# Nanobody mutations at a helix and strand of an FMN reductase

A methionine on one helix of the target, the NAD(P)H-dependent FMN reductase from Pseudochrobactrum, offered a flexible, nonpolar side chain at a site otherwise rich in prolines and glutamates. The starting binder, a nanobody (VHH), met it with both CDR1 and CDR3. All structures and binding outcomes described here were computed, and none was measured.

Target sequence: MPKLYTIICATRSARHGDKFAKWFNDFAAANSDFDAELVDLAEVKLPFFDESTHPRAQKYEHEHTKKWSKLIDAGDAFVFVIPEYNYSPPAEFFNAVNFLNTEWNYKPAAIMSYGGVSGGLRSAQVARSHLSTLRMMPLPEGIPLPNYPQFLNENGEFVATEMVEASAKTVLAELKVWNDGLQTIRNK

Starting nanobody: QVQLQESGGGLVQAGGSLRLSCAASGSILSGYAMGWYRQAPGKEREFVAGIIDPDNIDYADSVKGRFTISRDNAKNTVYLQMNSLKPEDTAVYYCAVLAGVATAFLLGLERYAAYWGQGTQVTVSS

Co-folded model of the target and the binder:
């Protein structure tokens, strides 16, 4: 079964992305052939980028980088769960992605974004542009959560709507299509 | 459950104008991609116009400059203003909401339509 990582990219204590990512990870495990695993950047705890050599060389000095490299290298497909901070992804997203290079190559990625009226779509576009430089296939499909408080019940729990579920199914189908093709490149 | 209801169709002379409305109920659809499609007798359904937000809009080439899509999020409604109508615009017009569409480039692809309205007839006499 191909490995799908759902990555929680906001790390502040008052974040909401952990609920959304947990839901998607459970949904993927139940509704796809992916081996779904949740990754929380708050638990990975990368410092600001501190490698002395370009990541392309894979000459990592620090244990946090080696562990991060090993985890990501084992992944086949990715979903990044991102808020929209000033039209952009949070700093944690860029830092974590920039630590590595070839570990990302030839792997599909999708964005689950959240925010106000636009559902984080501007942040999602910034993320796609960034990920493309790492030879990833960032999907044009995505899972927007517009006006995201509407998805939280009285207990603060995430309740997916029909549109969220339909969007998640679309993304999972496209991640499979792209991974099936890109896997042949990775195994060259 | 998401339901979509089109209105505003009718008979109009060539060169005239109509405004179609698509009212959504059962869910707030602001932020989700929505589109208009049409099907003439004996033809396959084709894309007309789609919208995510004011910066992410797409039109079929055959209607560019004549039709304008817009939305009013407070009313949960999408509009299609159709000007300079031609007999070849005669069709049943359907509204749809699209799932998983996060970029304007996907707006023309019917396969992303998750829910459809029942359609409204537009007839343009010569």
């Amino acid at each position: 079964m191909p490995k799908l990582y759902t990555i929680i990219c906001a790390t502040r204590s008052a974040r909401h992305g952990d609920k959304f990512a947990k839901w998607f990870n459970d949904f993927a495990a139940a509704n796809s052939d992916f081996d779904a695993e949740l990754v929380d950047l708050a638990e990975v705890k990368l410092p600001f980028f501190d490698e002395s050599t370009h990541p392309r060389a894979q000459k990592y000095e620090h244990e946090h980088t080696k562990k991060w490299s090993k985890l990501i290298d084992a992944g086949d497909a990715f979903v990044f769960v991102i808020p929209e901070y000033n039209y952009s992804p949070p700093a944690e997203f860029f830092n974590a992605v920039n630590f590595l290079n070839t570990e990302w190559n030839y792997k599909p990625a999708a964005i689950m974004s959240y925010g106000g009226v636009s559902g984080g779509l501007r942040s999602a576009q910034v993320a796609r542009s960034h990920l493309s430089t790492l030879r990833m296939m960032p999907l044009p499909e995505g899972i927007p959560l517009p006006n995201y408080p509407q998805f939280l019940n009285e207990n603060g729990e995430f309740v997916a709507t029909e549109m969220v579920e339909a969007s998640a199914k679309t993304v999972l189908a496209e991640l499979k299509v792209w991974n099936d093709g890109l896997q042949t490149i990775r195994n060259k | 459950q998401v339901q979509l209801q089109e209105s505003g169709g009718g008979l109009v002379q060539a060169g005239g104008s109509l405004r179609l409305s698509c009212a959504a109920s059962g869910s707030i659809l602001s932020g989700y991609a929505m589109g208009w499609y049409r099907q003439a007798p004996g033809k396959e359904r084709e894309f007309v116009a789609g919208i995510i937000d004011p910066d992410n809009i797409d039109y079929a080439d055959s209607v560019k400059g004549r039709f304008t899509i817009s939305r009013d999020n407070a009313k949960n409604t999408v509009y299609l203003q159709m000007n300079s109508l031609k007999p070849e615009d005669t069709a049943v017009y359907y509204c749809a909401v699209l799932a998983g569409v996060a970029t304007a480039f996907l707006l023309g692809l019917e396969r992303y339509a998750a829910y459809w309205g029942q359609g409204t007839q537009v007839t343009v006499s010569s």

Residues were numbered sequentially along each chain, without an antibody numbering scheme. Every mutation was in the binder, and each candidate was compared with its parent sequence, the best design up to that point.

## V97Y

V97, in CDR3, rested against that methionine, target M163, and was replaced by tyrosine. The candidate scored far below the parent sequence and was dropped. No reliable binding arrangement emerged, perhaps because a space suited to valine could not hold an aromatic ring.

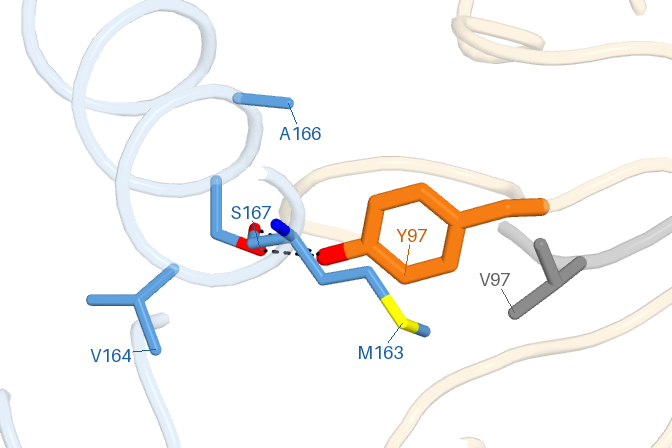
V97Y beside target M163, V164, A166 and S167, with the old side chain in gray, the new one in orange and target residues in blue. Only one of the repeated predictions is pictured each time, with dashes for its possible hydrogen bonds; only those that persist from model to model count as bonds in the text.

## A99D, L106H and R111K

Three CDR3 residues changed together: A99 lay against target A166, L106 covered target P140 and E141, and R111 formed a salt bridge with target E174. The combination underperformed badly in silico and was discarded. The binder could not be placed with confidence. Polar groups at two packing positions and a shorter basic side chain were all plausible costs, but their effects could not be separated.

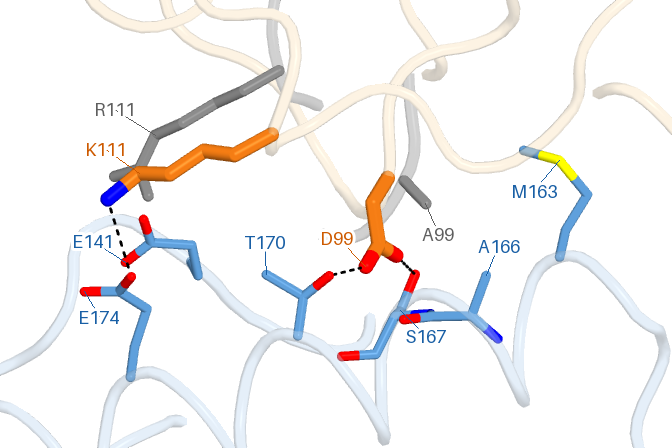
A99D and R111K with target E141, A166, T170 and E174.

## T103V and L106A

In CDR3, T103 and L106 both touched target P140, and L106 also reached target E141. With valine and alanine in their places, the candidate scored far below the parent sequence, which was retained. The modelled complex was uncertain. Shortening the leucine may have uncovered the proline, although this pair alone could not establish that.

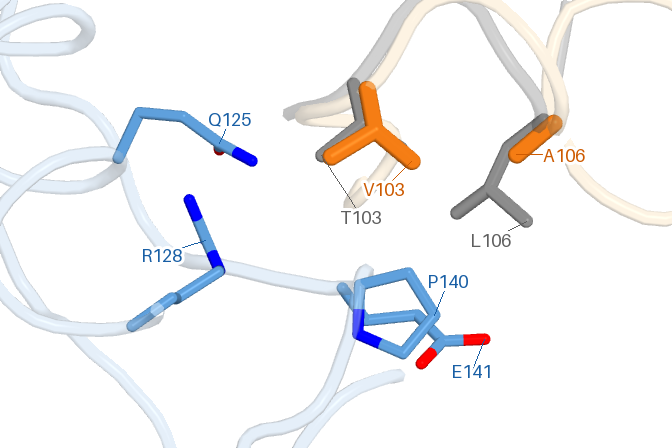
T103V and L106A near target Q125, R128, P140 and E141.

## Y32V

The CDR1 residue Y32, whose ring lay among target P144, P146 and M163, became valine. This candidate underperformed by a wide margin in silico and was set aside. It yielded no dependable pose, suggesting that a short, branched side chain could not span the nonpolar surface between the target's strand and helix.

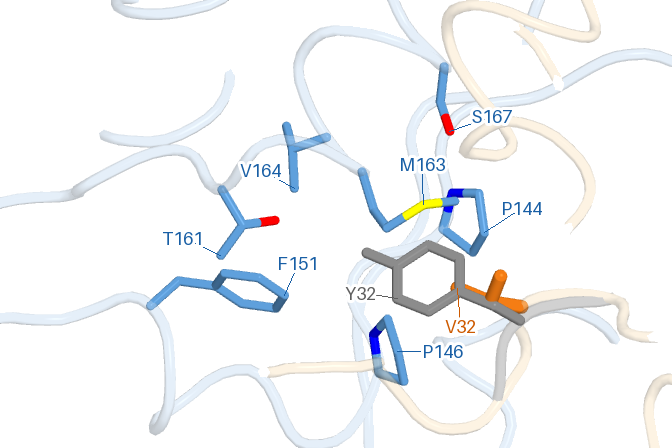
Y32V laid onto the pose of the parent sequence, with target P144, P146, F151 and M163.

## I28E, A102T and Y115F

I28 in CDR1 grazed target Q150, and A102 in CDR3 sat loosely near target L121, Q125, R128 and the P140–G142 loop. Y115, also in CDR3, leaned on target E162 and M163 and hydrogen-bonded to the glutamate. The triple mutant scored above the parent sequence and replaced it.

T102 now fitted against target L121, G142 and P144, with hydrogen bonds to target R128 and the P140 backbone. E28 still only grazed target Q150, while F115 kept the ring contacts without the hydrogen bond. Better filling at position 102 seemed the likeliest source of the gain, though no mutation was isolated.

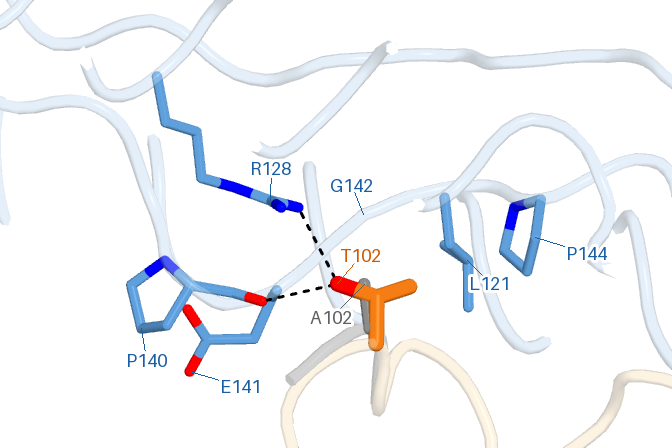
A102T among target L121, R128, P140, G142 and P144.

## T103V

T103, in contact with target P140, was changed to the similarly shaped valine, this time alone. The candidate scored level with the parent sequence and was not carried forward. V103 preserved the proline contact, so the hydroxyl appeared dispensable. This pointed to L106A as the probable cause of the earlier paired loss, although the background had since changed.

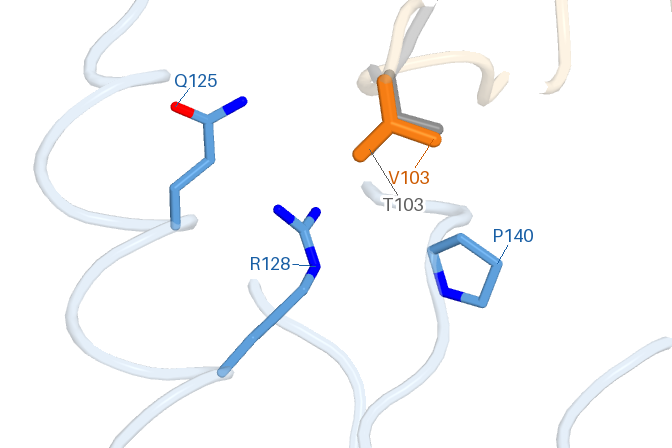
T103V beside target Q125, R128 and P140.

## Y32S

Serine replaced Y32, the CDR1 ring against target P144, P146 and M163. The result fell far below the parent sequence, and tyrosine stayed. No convincing complex was predicted. A hydroxyl on a small side chain was apparently no substitute for the broad aromatic surface.

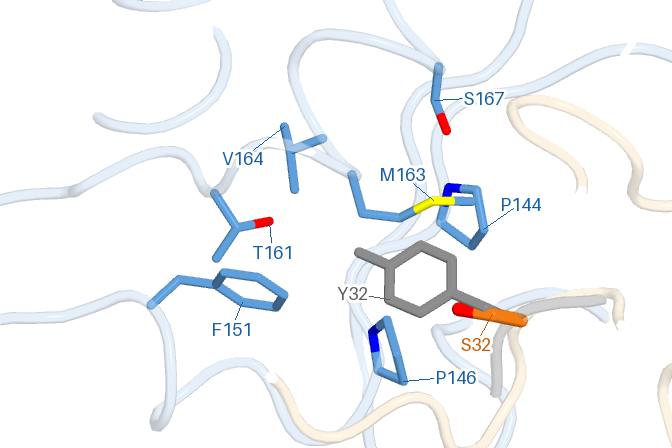
Y32S with target P144, P146, F151 and M163.

## T103S and F115L

This candidate altered T103, next to target P140, and F115, which lay across target E162 and M163. It strongly underperformed the parent sequence in silico and was rejected.

S103 only brushed the proline, and L115 retained target M163 but lost E162. Nearby, binder V2 took over from Q1 against target E162, and binder A114 met target M163. Both mutations reduced side-chain bulk, so looser packing at either site could have accounted for the decline.

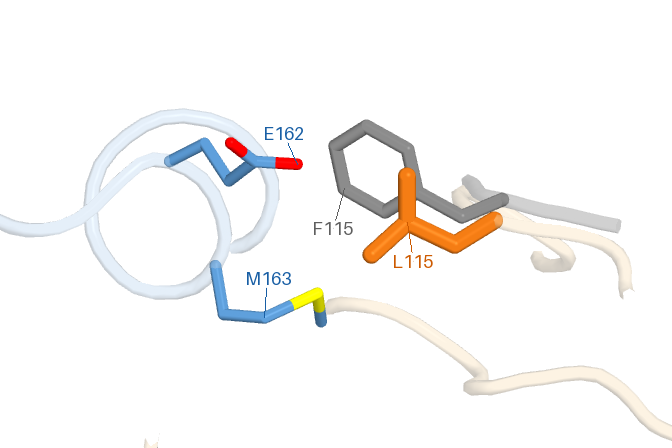
F115L beside target E162 and M163.

## S30R and G31Q

In CDR1, S30 hydrogen-bonded to target N147, while G31 made glancing contact with target V117 and P146. Introducing arginine and glutamine left the candidate far below the parent sequence, and neither was kept.

Q31 settled against target P146 and binder L29 reached target M163, but R30 found no stable partner. Binder Y32 lost target P144 and P146, and T102 lost its hydrogen bond to target R128. The added bulk may have displaced the tyrosine from the prolines.

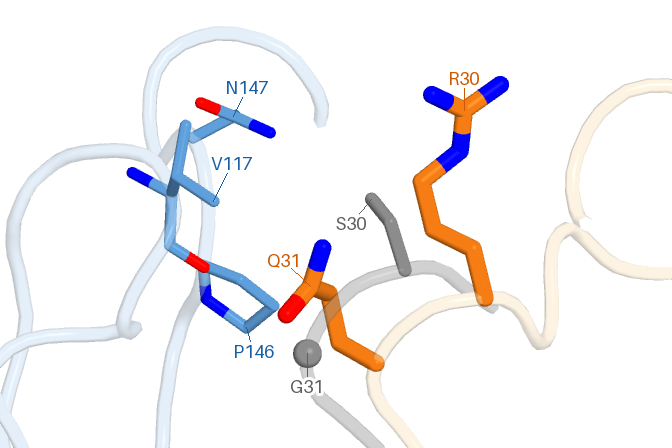
S30R and G31Q near target V117, P146 and N147.

## G100N and T102I

The backbone of G100 in CDR3 hydrogen-bonded to target S167 and to the backbone of target G142. T102 touched target L121, G142 and P144 and bonded to target R128 and P140. Mutated together, they underperformed heavily in silico, leaving the parent sequence in place.

N100 kept the backbone pairing and added contacts, including a hydrogen bond to target T170. I102 kept the packing but exchanged the threonine's hydrogen bonds for one from its backbone to target Q125. Despite some gains elsewhere, binder A99, T103 and L106 lost their respective contacts with target T170, P140 and E141. One or both larger side chains may have shifted the loop, at a cost the new contacts did not repay.

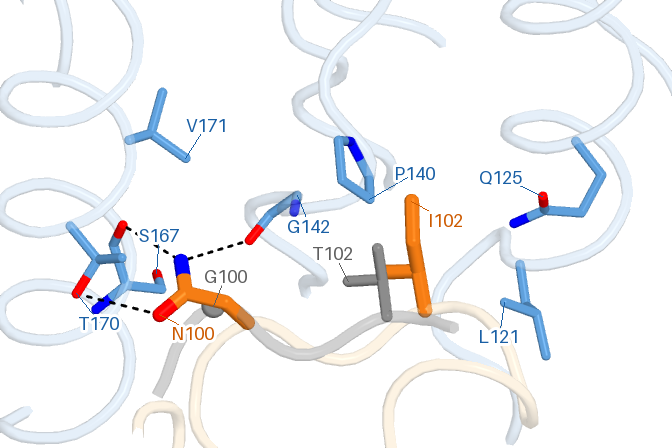
G100N and T102I with target L121, Q125, G142, S167 and T170.

## A99Y

A99 sat against target A166, with its backbone hydrogen-bonded to target T170. Tyrosine at this CDR3 position scored far below the parent sequence and was abandoned. The binder's placement became uncertain, probably because the loop ran too close to the target helix to admit a large ring.

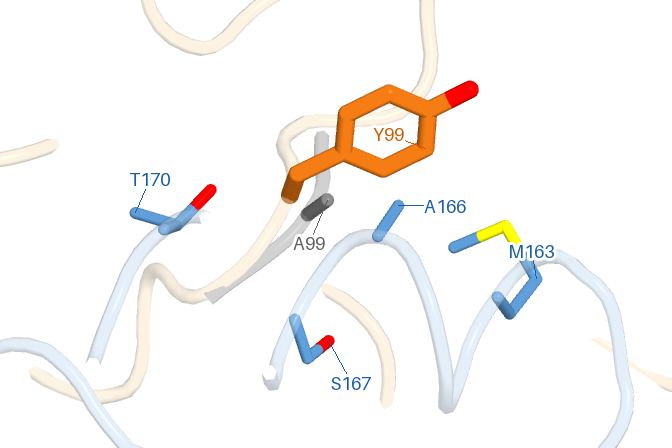
A99Y beside target M163, A166, S167 and T170.

## L109E

L109, a CDR3 residue with no persistent target contact, became glutamate. The candidate outperformed the parent sequence in silico and succeeded it. E109 made no lasting contact either, so the interface contacts did not explain the gain.

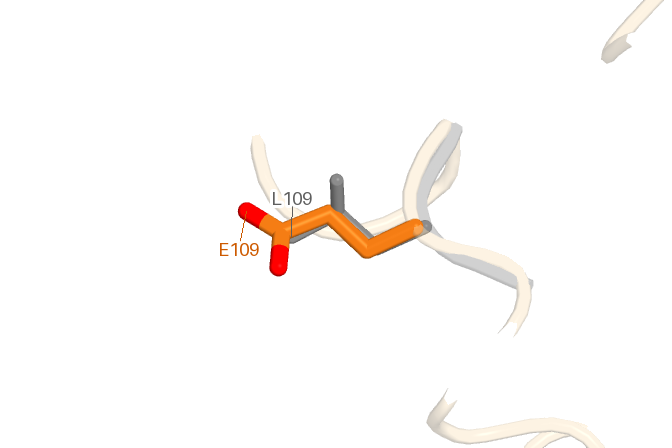
L109E, with no target residue close enough to be drawn.

## T103Q and F105M

T103 and F105 in CDR3 both bordered target P140. With glutamine and methionine substituted, the candidate scored about the same as the parent sequence and was not adopted. Both new residues still met the proline, and Q103 also reached target Q125. These positions seemed to tolerate different chemistry while the proline stayed covered.

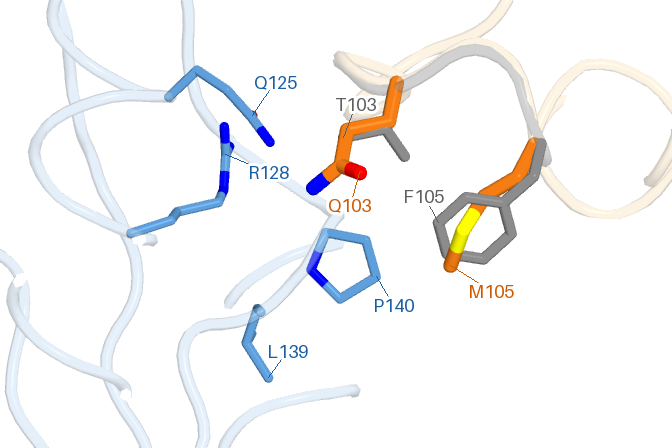
T103Q and F105M near target Q125, R128, L139 and P140.

## T102L and T103V

T102 lay against target L121, G142 and P144 and hydrogen-bonded to target R128 and P140, while T103 touched that same proline. The leucine and valine pair scored above the parent sequence, and both mutations were carried forward.

L102 extended the packing to target P140 and E141, and its backbone bonded to target Q125 and the P140 backbone. The bond to target R128 was gone. V103 kept its proline contact and had earlier been neutral alone, so the gain probably came from leucine filling the site more completely.

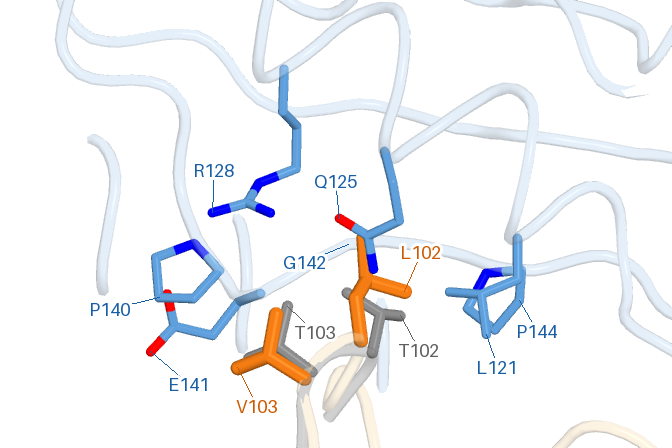
T102L and T103V among target L121, Q125, P140, E141, G142 and P144.

## L102A

L102, lodged between target L121, P144 and the P140–G142 loop, was returned to the original alanine. The reversion scored far below the parent sequence, so leucine remained. A102 made only faint contacts, and both backbone hydrogen bonds disappeared. This single mutation suggested that the leucine supplied nonpolar surface and also held the backbone in a bonding position.

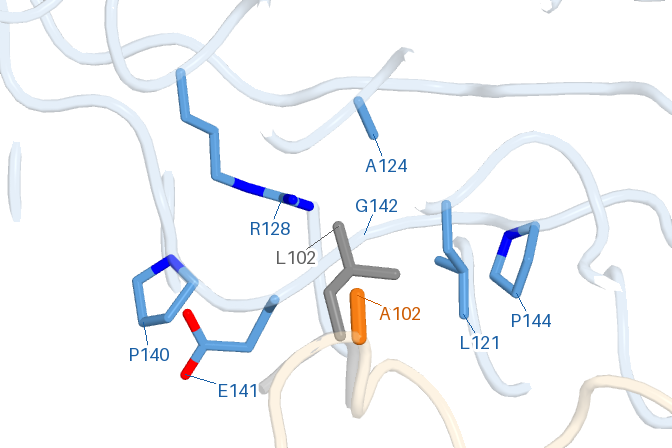
L102A with target L121, R128, P140, E141 and G142.

## Y32R

Arginine replaced Y32, which by then hydrogen-bonded to the backbone of target P144 besides lying against target P144, P146 and M163. In silico, the candidate underperformed severely and was discarded. No credible pose was found. A flexible, charged side chain presumably suited this nonpolar patch poorly and, like valine and serine, lacked the aromatic ring.

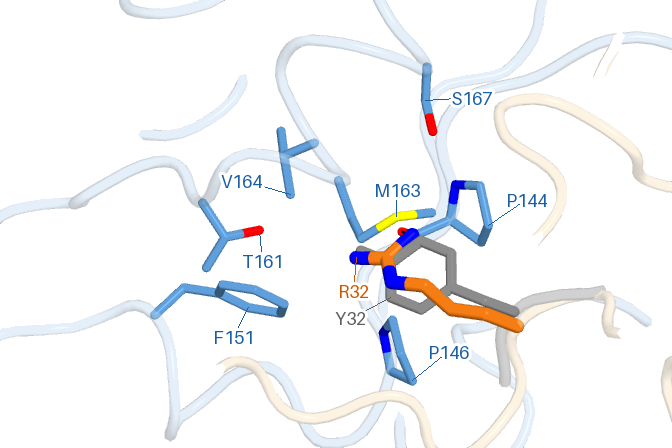
Y32R beside target P144, P146, F151 and M163.

## E28D and L102A

E28 in CDR1, now hydrogen-bonded to target N147, was shortened along with L102, which filled the space between target L121 and the P140–G142 loop. The candidate scored below the parent sequence and was not kept.

D28 merely skimmed target N147 and Q150, binder S30 lost its own bond to target N147, and A102 again sat loosely. Removing the leucine could have accounted for the decline. The contacts did not explain why it was smaller than with L102A alone.

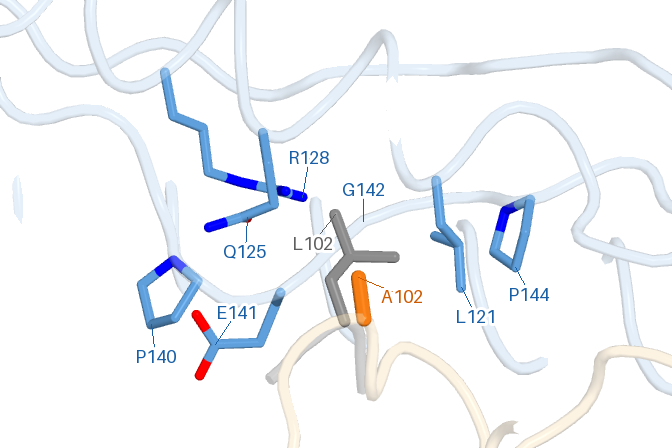
L102A near target L121, Q125, P140, G142 and P144.

## The design with I28E, A102L, T103V, L109E and Y115F

The best design overall was the candidate that introduced T102L and T103V, having inherited I28E, Y115F and L109E. It scored far above the starting nanobody, and its interface was predicted with confidence.

Final sequence: QVQLQESGGGLVQAGGSLRLSCAASGSELSGYAMGWYRQAPGKEREFVAGIIDPDNIDYADSVKGRFTISRDNAKNTVYLQMNSLKPEDTAVYYCAVLAGVLVAFLLGEERYAAFWGQGTQVTVSS

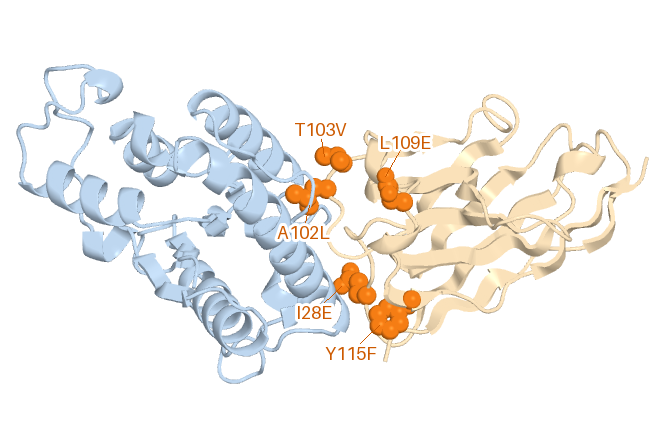
The whole final complex, with the target in pale blue, the binder in pale orange and side chains that differ from the start as orange spheres.

## What the predictions favored

The predictions favored closely fitted nonpolar side chains on two target patches. Around target P144, P146 and M163, they preferred tyrosine at binder position 32 over valine, serine or arginine, and compact residues at 97 and 99, where tyrosine was strongly disfavored. An aromatic ring at 115 covered target E162 and M163 and appeared not to need a hydroxyl. Between target L121 and the P140–G142 loop, the best design used leucine at 102, supported by leucine at 106. Position 103 was more permissive, accepting threonine, valine or, alongside F105M, glutamine.

Polar contacts completed the modelled interface: binder E28 and S30 with target N147, the G100 backbone with target G142 and S167, Y112 with target E141, and R111 with target E174. Their individual contributions were not isolated. Glutamate was favored over leucine at 109 without any steady target contact.

The clearest changes to avoid were removing the ring at 32, placing a large ring at 97 or 99, and trimming 102 to alanine. Combined mutations argued more tentatively against enlarging 30, 31 or 100, or giving up the leucine at 106 or the ring at 115. New contacts did not improve predicted binding when established packing was lost along with them.